# A minibinder on the sheet of a stress-response A/B barrel protein

The binder covers an open face of β-sheet, and the strands at its edges, on a stress-response A/B barrel domain-containing protein from flowering plants (Mesangiospermae). Its second helix lies across that face, with a strand on either side. All structures and binding effects here are computed; none is measured.

Target: MAVDWEADQTPDPIVLPPGSAVRVSFLKLKEGVGEDAKNEIYGVIKGIKESFGGIQQITSGENFSARAKGFSIASIAVFKSVKEMEEADSNEELVNLQKQKVKDYLDGVVVVDYVVPSLSSSSL

Starting binder: SKRYRFRVEIDEEALARLLKAIKEEGLEDSEEAILEAIRLVAILAAQNMGLPPRYRLRLRVRVENKNNPDKFIKWRRNPFTVIIEEQ

In silico complex, binder last:
């Protein structure tokens, strides 16, 4: 059965070159977390690109999807490849920054990773 | 200037298997967020690559919550097929 879905506006331009990797993260805030904490989280996410050369694009903002049920922050990161995405996962500076400045505000995180196929791999 | 409509088709077998995996891992309270994140990935892929309606996406899903940090569902088939229609 097909379910039709319609976006009211064009999404921000995200570029997914062949062989790149994309990470979608939805963040659920603890009760009582206010706008100052949200702005701090946005600042941390924005700063990741400046600290880690393996990211091509990163953006974050309000998650307006009612179906996301309290996961009010969304982030999209495009890595040069799955190798750089895995390097980011083990980068002590990035991991510690998230632990120190983000995780204490959160009740939950959903992360979905997708690796963009390389060109013509299915034609051999 | 151009507007697009994203029409999402659901593979009912793939969805049922994903929902079963979510239930088996005890992640029902995050189910809708997981599905919505996967839908966003499907839309991004379709916008960038012109994926055919039945292209399989290989996904890794990670859920962290206060009771079970770092739970993983490794799942190889996206239940969502996105069709892009120019208006």
């Amino acid at each position: 059965m097909a379910v039709d879905w319609e976006a009211d506006q064009t999404p921000d331009p995200i570029v997914l070159p062949p062989g790149s990797a994309v990470r979608v993260s939805f963040l659920k805030l603890k009760e009582g977390v206010g706008e100052d904490a949200k702005n701090e989280i946005y600042g941390v996410i924005k700063g990741i690109k400046e600290s880690f050369g393996g990211i091509q694009q990163i953006t974050s903002g309000e998650n307006f999807s009612a179906r996301a049920k309290g996961f009010s922050i969304a982030s999209i990161a495009v890595f040069k490849s799955v190798k750089e995405m895995e390097e980011a996962d083990s980068n002590e500076e990035l991991v510690n920054l998230q632990k120190q400045k983000v995780k204490d505000y959160l009740d939950g995180v959903v992360v979905v990773d997708y690796v963009v196929p390389s060109l013509s791999s299915s034609s051999l | 200037s151009k507007r697009y409509r994203f029409r999402v088709e659901i593979d009912e077998e793939a969805l049922a298997r994903l929902l079963k995996a979510i239930k088996e891992e005890g992640l029902e309270d995050s189910e809708e967020a997981i599905l919505e994140a996967i839908r966003l990935v499907a839309i991004l892929a379709a916008q960038n690559m012109g994926l055919p309606p039945r292209y399989r996406l290989r996904l890794r899903v990670r859920v962290e919550n206060k009771n079970n940090p770092d739970k993983f569902i490794k799942w190889r088939r996206n239940p969502f097929t996105v069709i892009i229609e120019e208006q």

Each candidate is compared with its parent sequence, the best design so far. Changed residues belong to the binder, and the residues they touch belong to the target.

## The second strand and the helices

Problem: In the binder's second strand, Leu59 rests against Val112 and Tyr114, and Val63 against Val110. Which way does Leu59→Gln/Val63→Thr move predicted binding?

Solution: Downward. Gln59 keeps only Tyr114, Thr63 merely grazes the sheet, and binder Glu64 loses its backbone hydrogen bond to Val109. Polar side chains probably suit this greasy stretch poorly.

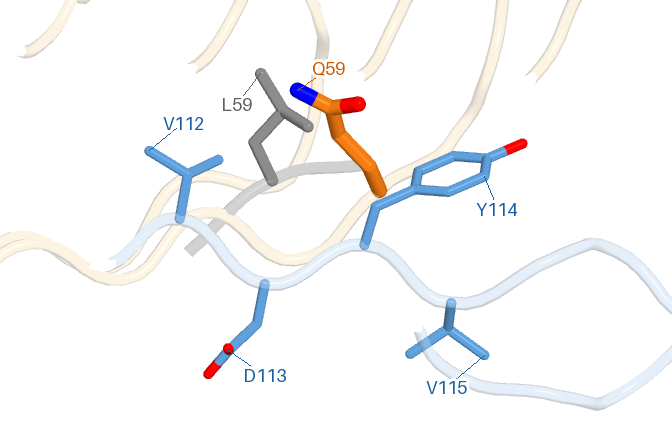
Leu59→Gln near Val112 and Tyr114, with the old side chain gray, the new one orange and target residues blue. In every panel, a dashed line is a polar contact in that particular model; the text counts only contacts that most of the models share.

Problem: Helix residue Leu44 touches Ile14 and Ile76, while terminal Gln87 brushes Glu6. Does Leu44→Met/Gln87→Tyr bind less well than the parent sequence?

Solution: Yes, less well in the prediction. Met44 keeps Ile76 but loses Ile14, and Tyr87 finds no lasting partner. Branched leucine may fit better here.

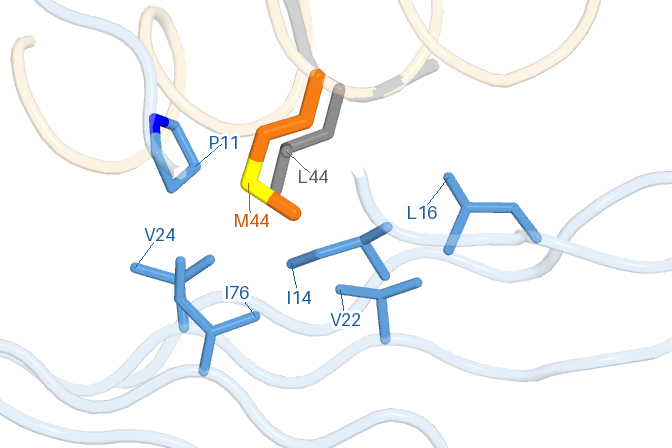
Leu44→Met near Ile14 and Ile76.

Problem: Glu12, in the first helix, grazes Met1; Ile38, in the second, meets Val112; and strand residue Leu57 meets Tyr114. Should we expect Glu12→Ile/Ile38→Lys/Leu57→Tyr to improve the binder?

Solution: No, expect a steep decline. The candidate cannot be placed reliably on the target. Burying lysine's charge against Val112 is a plausible cause, though untested alone.

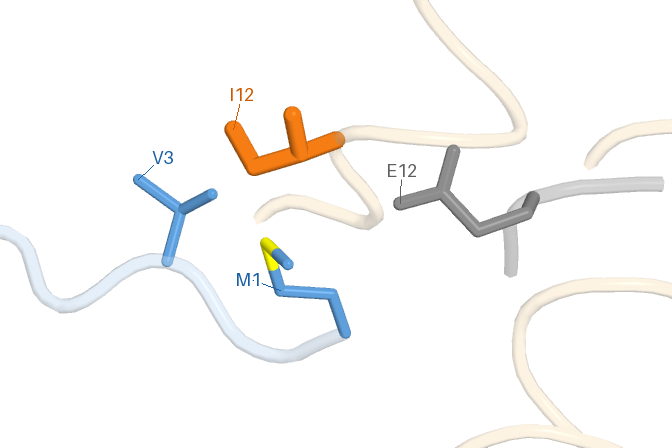
Glu12→Ile near Met1 and Val3, with the candidate laid onto the parent's pose.

Problem: Helix residue Ala37 faces Phe26 and Val112, and Val63 touches Val110. In which direction does Ala37→Lys/Val63→Ser shift predicted binding?

Solution: Sharply downward, again with no trustworthy binding position. A long, charged side chain probably cannot fit between helix and sheet, and serine gives up hydrophobic surface.

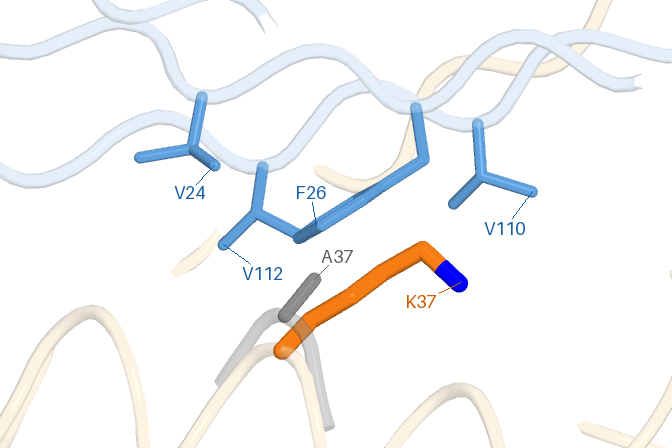
Ala37→Lys near Phe26 and Val112.

## The ends of the second helix

Problem: Ile10, in the first strand, brushes Met1 and Ala2, while Ala33, early in the helix, touches Ala68 and Phe71. Is Ile10→Tyr/Ala33→Leu predicted to bind less well?

Solution: Yes, much less well. Tyr10 only skims Met1. Leu33 reaches Phe26, Phe71 and Val110, but binder Ile34 loses Val110 and binder Glu36 loses Phe26, suggesting that the added bulk displaces its neighbours.

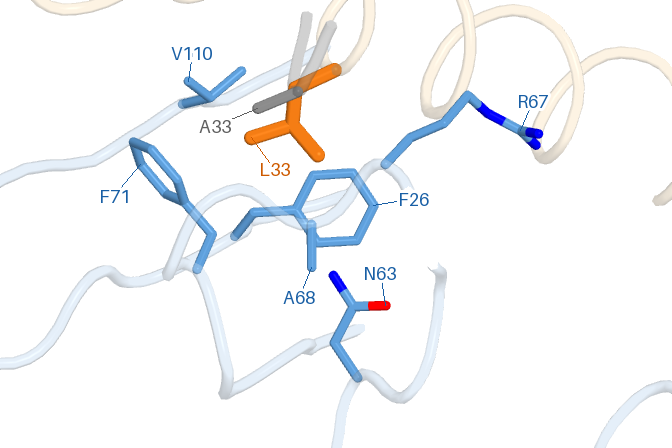
Ala33→Leu near Phe26, Phe71 and Val110.

Problem: Just past the helix, Asn48 hydrogen-bonds to the backbone of Ile14 and Leu16 and touches Val15; strand residue Val61 meets Val112. Should Asn48→Phe/Val61→Met bring an improvement?

Solution: No, expect a decline. Met61 keeps Val112, and Phe48 leans on Ile14 and Leu16 but cannot replace the amide's hydrogen bonds, which may matter. Binder Glu36 also loses its salt bridge to Arg67.

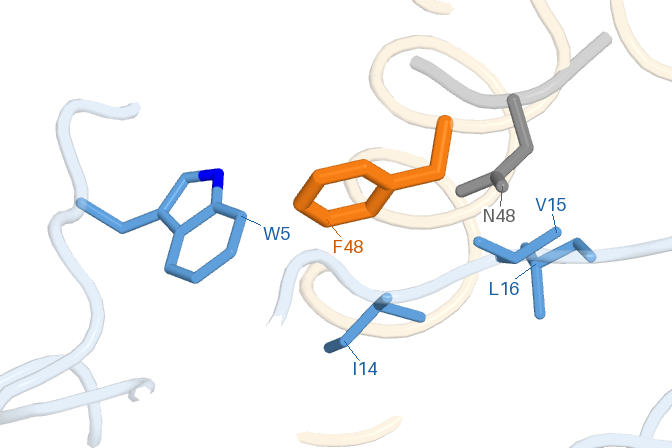
Asn48→Phe near Ile14, Val15 and Leu16.

Problem: Ile10 lightly touches Met1 and Ala2, and Asn48 bonds to the backbone of Ile14 and Leu16. Where does Ile10→Met/Asn48→Leu take predicted binding?

Solution: Far downward. Met10 has no stable partner, and Leu48 forfeits the same bonds as phenylalanine. Both candidates replacing Ile10 fare very badly, so it may support the binder's own fold.

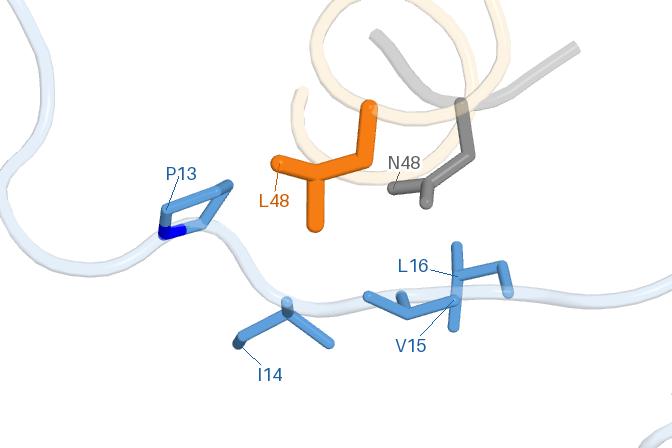
Asn48→Leu near Ile14, Val15 and Leu16.

Problem: Strand residue Glu9 touches Ala2, and Ser30, near the helix's start, grazes Phe71. Does Glu9→Lys/Ser30→Phe bind less well?

Solution: No, it is predicted to bind better and becomes the parent sequence. Lys9 makes no lasting contact, while Phe30 settles against Phe71 and Gly108. Aromatic packing is the likelier explanation, though the changes are not separated.

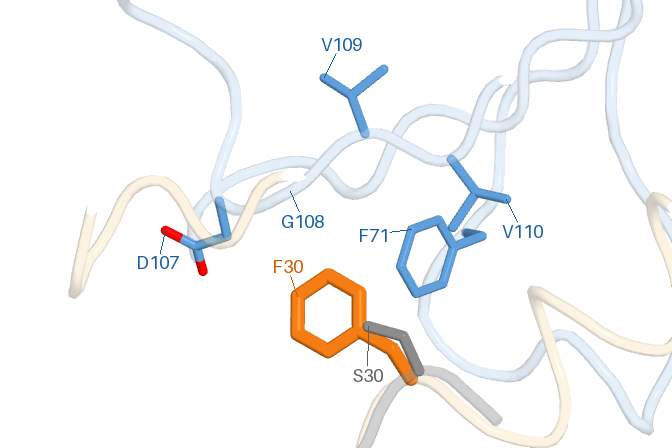
Ser30→Phe near Phe71 and Gly108.

## The helix face and the strand edge

Problem: Glu36 touches Phe26 and forms a salt bridge with Arg67, Ala37 faces Phe26, and Glu64 pairs with Val109's backbone. Should we expect Glu36→Arg/Ala37→Leu/Glu64→Ile to help?

Solution: No, expect weaker binding. Leu37 spreads across the sheet and Ile64 adds packing with Val109, but Arg36 touches only Ala66. Reversing the charge beside Arg67, or crowding position 37, could outweigh those gains.

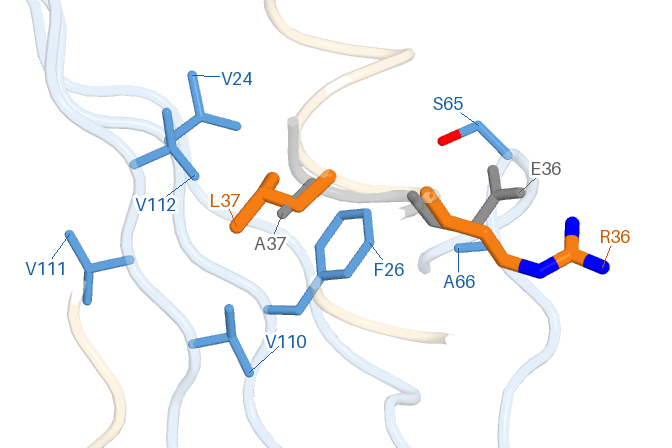
Glu36→Arg/Ala37→Leu near Phe26, Ala66 and Val112.

Problem: Along the helix, Glu32 touches Arg67, and Leu40 covers Val24, Phe26 and Ile76. Which way does Glu32→Asp/Leu40→Met move predicted binding?

Solution: Neither way appreciably, so the parent stays. Both residues keep their partners, probably because each preserves its chemical character.

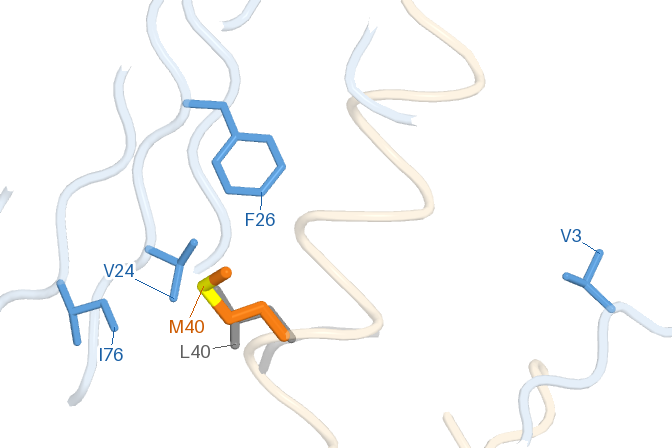
Leu40→Met near Val24, Phe26 and Ile76.

Problem: Arg39 sits near the like-charged Arg67; Val41 touches Val24, Val112 and Tyr114; and loop residue Met49 brushes Tyr114. Does Arg39→Val/Val41→Ala/Met49→Leu bind less well?

Solution: No, about as well in the prediction, and the parent stays. Val39 meets Trp5, Leu49 meets Pro117, and Ala41 retains only Tyr114, adding a backbone hydrogen bond. Relieved repulsion may offset lost packing.

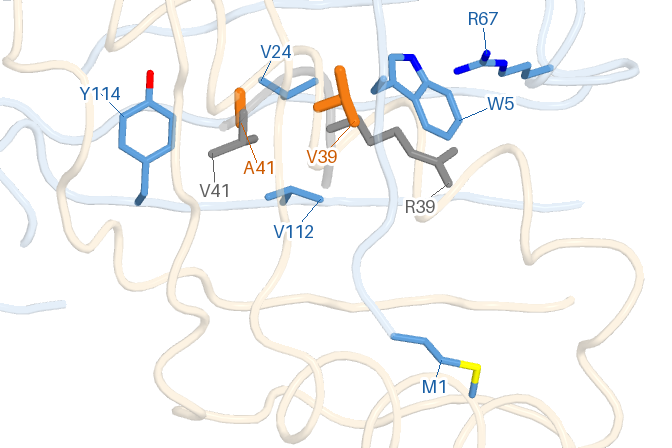
Val41→Ala/Arg39→Val near Trp5, Arg67 and Tyr114.

Problem: Helix residue Ile43 now lacks a stable partner, and Glu64 pairs with Val109's backbone. Should Ile43→Arg/Glu64→Gln improve the binder?

Solution: Yes, improvement is expected, and this becomes the parent sequence. The binder shifts: Arg43 lies against Trp5, Gln64 adds packing with Val109, and binder Arg62 gains a salt bridge to Asp113. Arginine's affinity for aromatic rings may contribute.

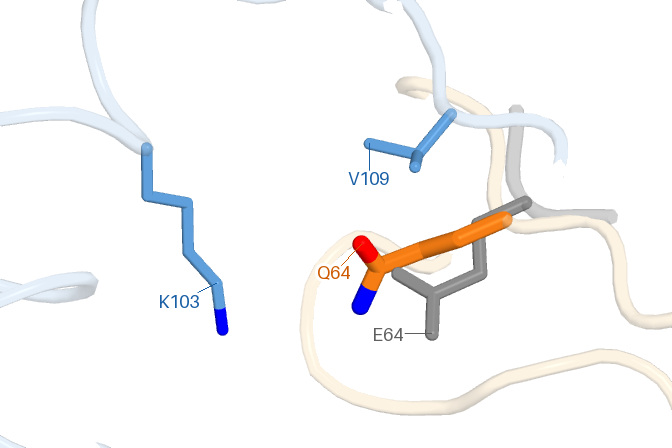
Glu64→Gln near Lys103 and Val109.

Problem: Phe6, in the first strand, currently has no consistent contact, while Ala37 faces Phe26 and Val112. What direction does predicted binding take with Phe6→Arg/Ala37→Arg?

Solution: Steeply downward. Arg6 finds no partner. Arg37 hydrogen-bonds to Ser25's backbone, but the binder moves and its Leu40 loses Phe26. Every candidate enlarging Ala37 does worse, suggesting little room there.

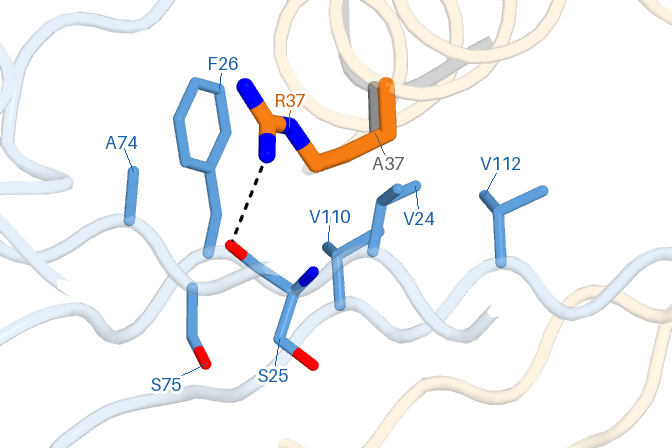
Ala37→Arg near Ser25, Phe26 and Val112.

Problem: Arg43 rests on Trp5, and Gln64 both touches Val109 and pairs with its backbone. Does Arg43→Ile/Gln64→Leu bind less well?

Solution: Yes, less well by prediction. Both replacements keep those contacts, which leaves the decline unexplained. Polar groups may simply suit these positions better.

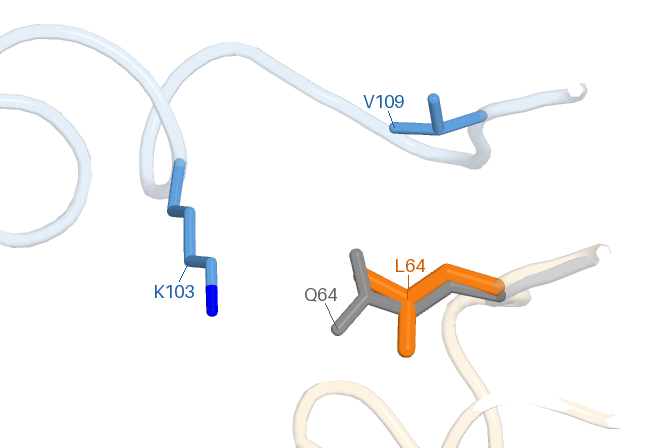
Gln64→Leu near Lys103 and Val109.

## The first strand and the nearby helix

Problem: Loop residues Lys2 and Gln47 have no regular partners, and helix residue Ala45 skims Leu16 and Tyr114. Should we expect gains from Lys2→Arg/Ala45→Thr/Gln47→Arg?

Solution: Yes, improvement is expected, and this becomes the parent sequence. Thr45 sits against Tyr114, perhaps filling a small gap. Arg2 brushes Asp8 and Gln9, while Arg47 stays free. Binder Asn48 loses its bond to Ile14, so that bond appears dispensable.

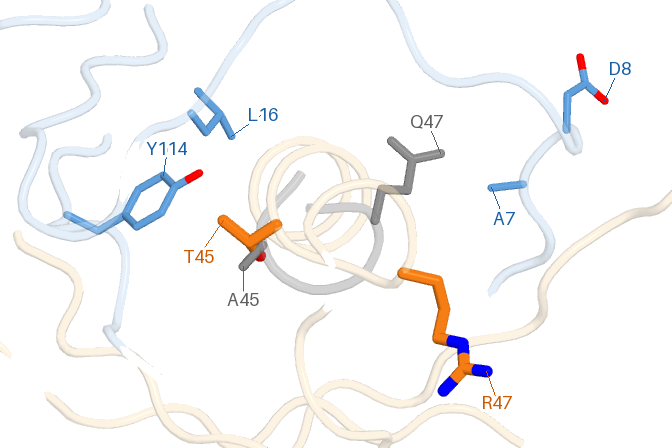
Ala45→Thr/Gln47→Arg near Asp8, Leu16 and Tyr114.

Problem: Tyr4 pairs with Ala7's backbone, while Arg7 touches Ala2 and forms a salt bridge with Asp4. Which way does Tyr4→Asp/Arg7→Gln move predicted binding?

Solution: Downward. Neither replacement holds a contact, and binder Phe6 loses Trp5. The more negative strand probably suits the target's acidic amino terminus poorly.

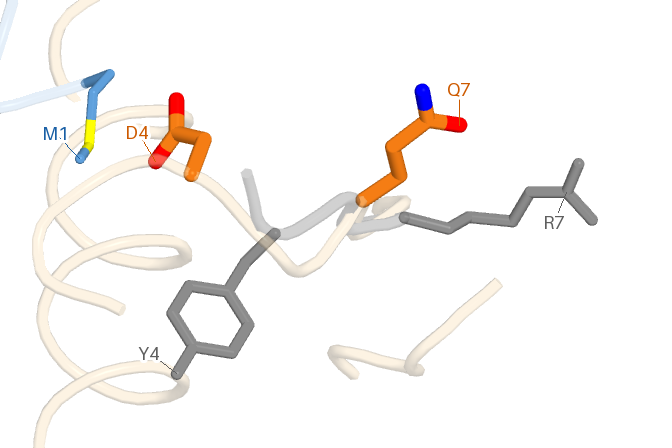
Arg7→Gln/Tyr4→Asp with target Met1, the parent laid onto the candidate's pose.

Problem: Arg5 touches Glu6, and Arg39 touches Val3 and Trp5 close to Arg67. Does Arg5→Thr/Arg39→Leu bind less well?

Solution: No, predicted binding is about the same, and the parent stays. Thr5 only grazes the target's strand, Leu39 keeps Val3, and binder Arg47 gains a salt bridge to Asp8. Small gains and losses may cancel.

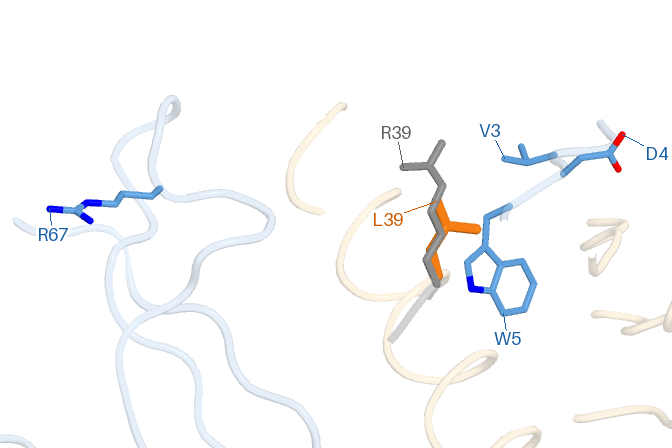
Arg39→Leu near Val3, Trp5 and Arg67.

Problem: Arg2 brushes Asp8 and Gln9, and Phe6 touches Trp5 and pairs with its backbone. Should Arg2→Lys/Phe6→Leu improve the binder?

Solution: No, expect no meaningful change; the parent stays. Lys2 pairs with Ala7, and Leu6 pairs with Val3 while touching Trp5. The strand seems to slide into an equally serviceable register.

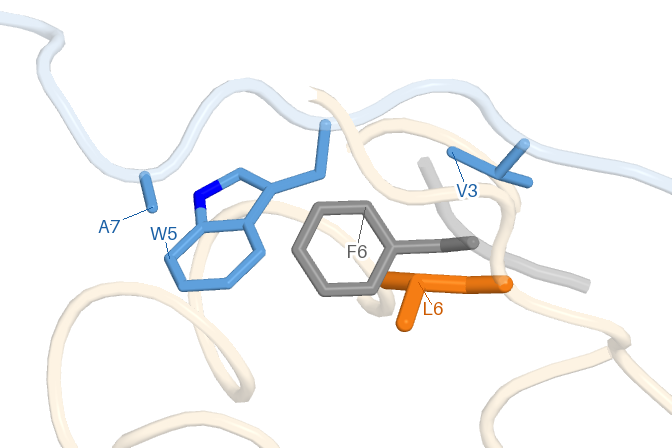
Phe6→Leu near Val3, Trp5 and Ala7.

## The whole interface

The best design carries Lys2→Arg/Glu9→Lys/Ser30→Phe/Ile43→Arg/Ala45→Thr/Gln47→Arg/Glu64→Gln. It is predicted to bind far better than the start, with a confidently modelled interface.

Final binder: SRRYRFRVKIDEEALARLLKAIKEEGLEDFEEAILEAIRLVARLTARNMGLPPRYRLRLRVRVQNKNNPDKFIKWRRNPFTVIIEEQ

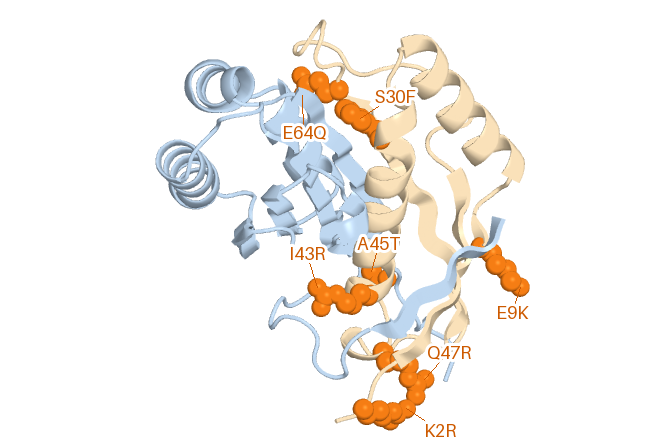
The final complex, with the target pale blue, the binder pale orange and changed side chains as orange spheres.

The predictions favor a hydrophobic helix face held between two paired strands. Binder positions 4 to 10 follow the target's amino terminus, with Arg7 opposite target Asp4. Binder positions 60 to 64 pair with target Val109 to Asp113, and binder Leu59 and Val61 cover target Val112.

On the binder's helix, the favored side chains are an aromatic at 30, alanines at 33 and 37, an acid at 36 facing target Arg67, leucine or methionine at 40, leucine at 44 and threonine at 45. Binder Arg43, against target Trp5, is favored together with Gln64, while position 39 is permissive. Because changes come in groups, these individual preferences remain inferences.

The predictions discourage bulk at binder positions 33 and 37, charge buried against the sheet, polar replacements at 59 and 63, hydrophobic replacements for Asn48, replacing Ile10, and a more acidic first strand.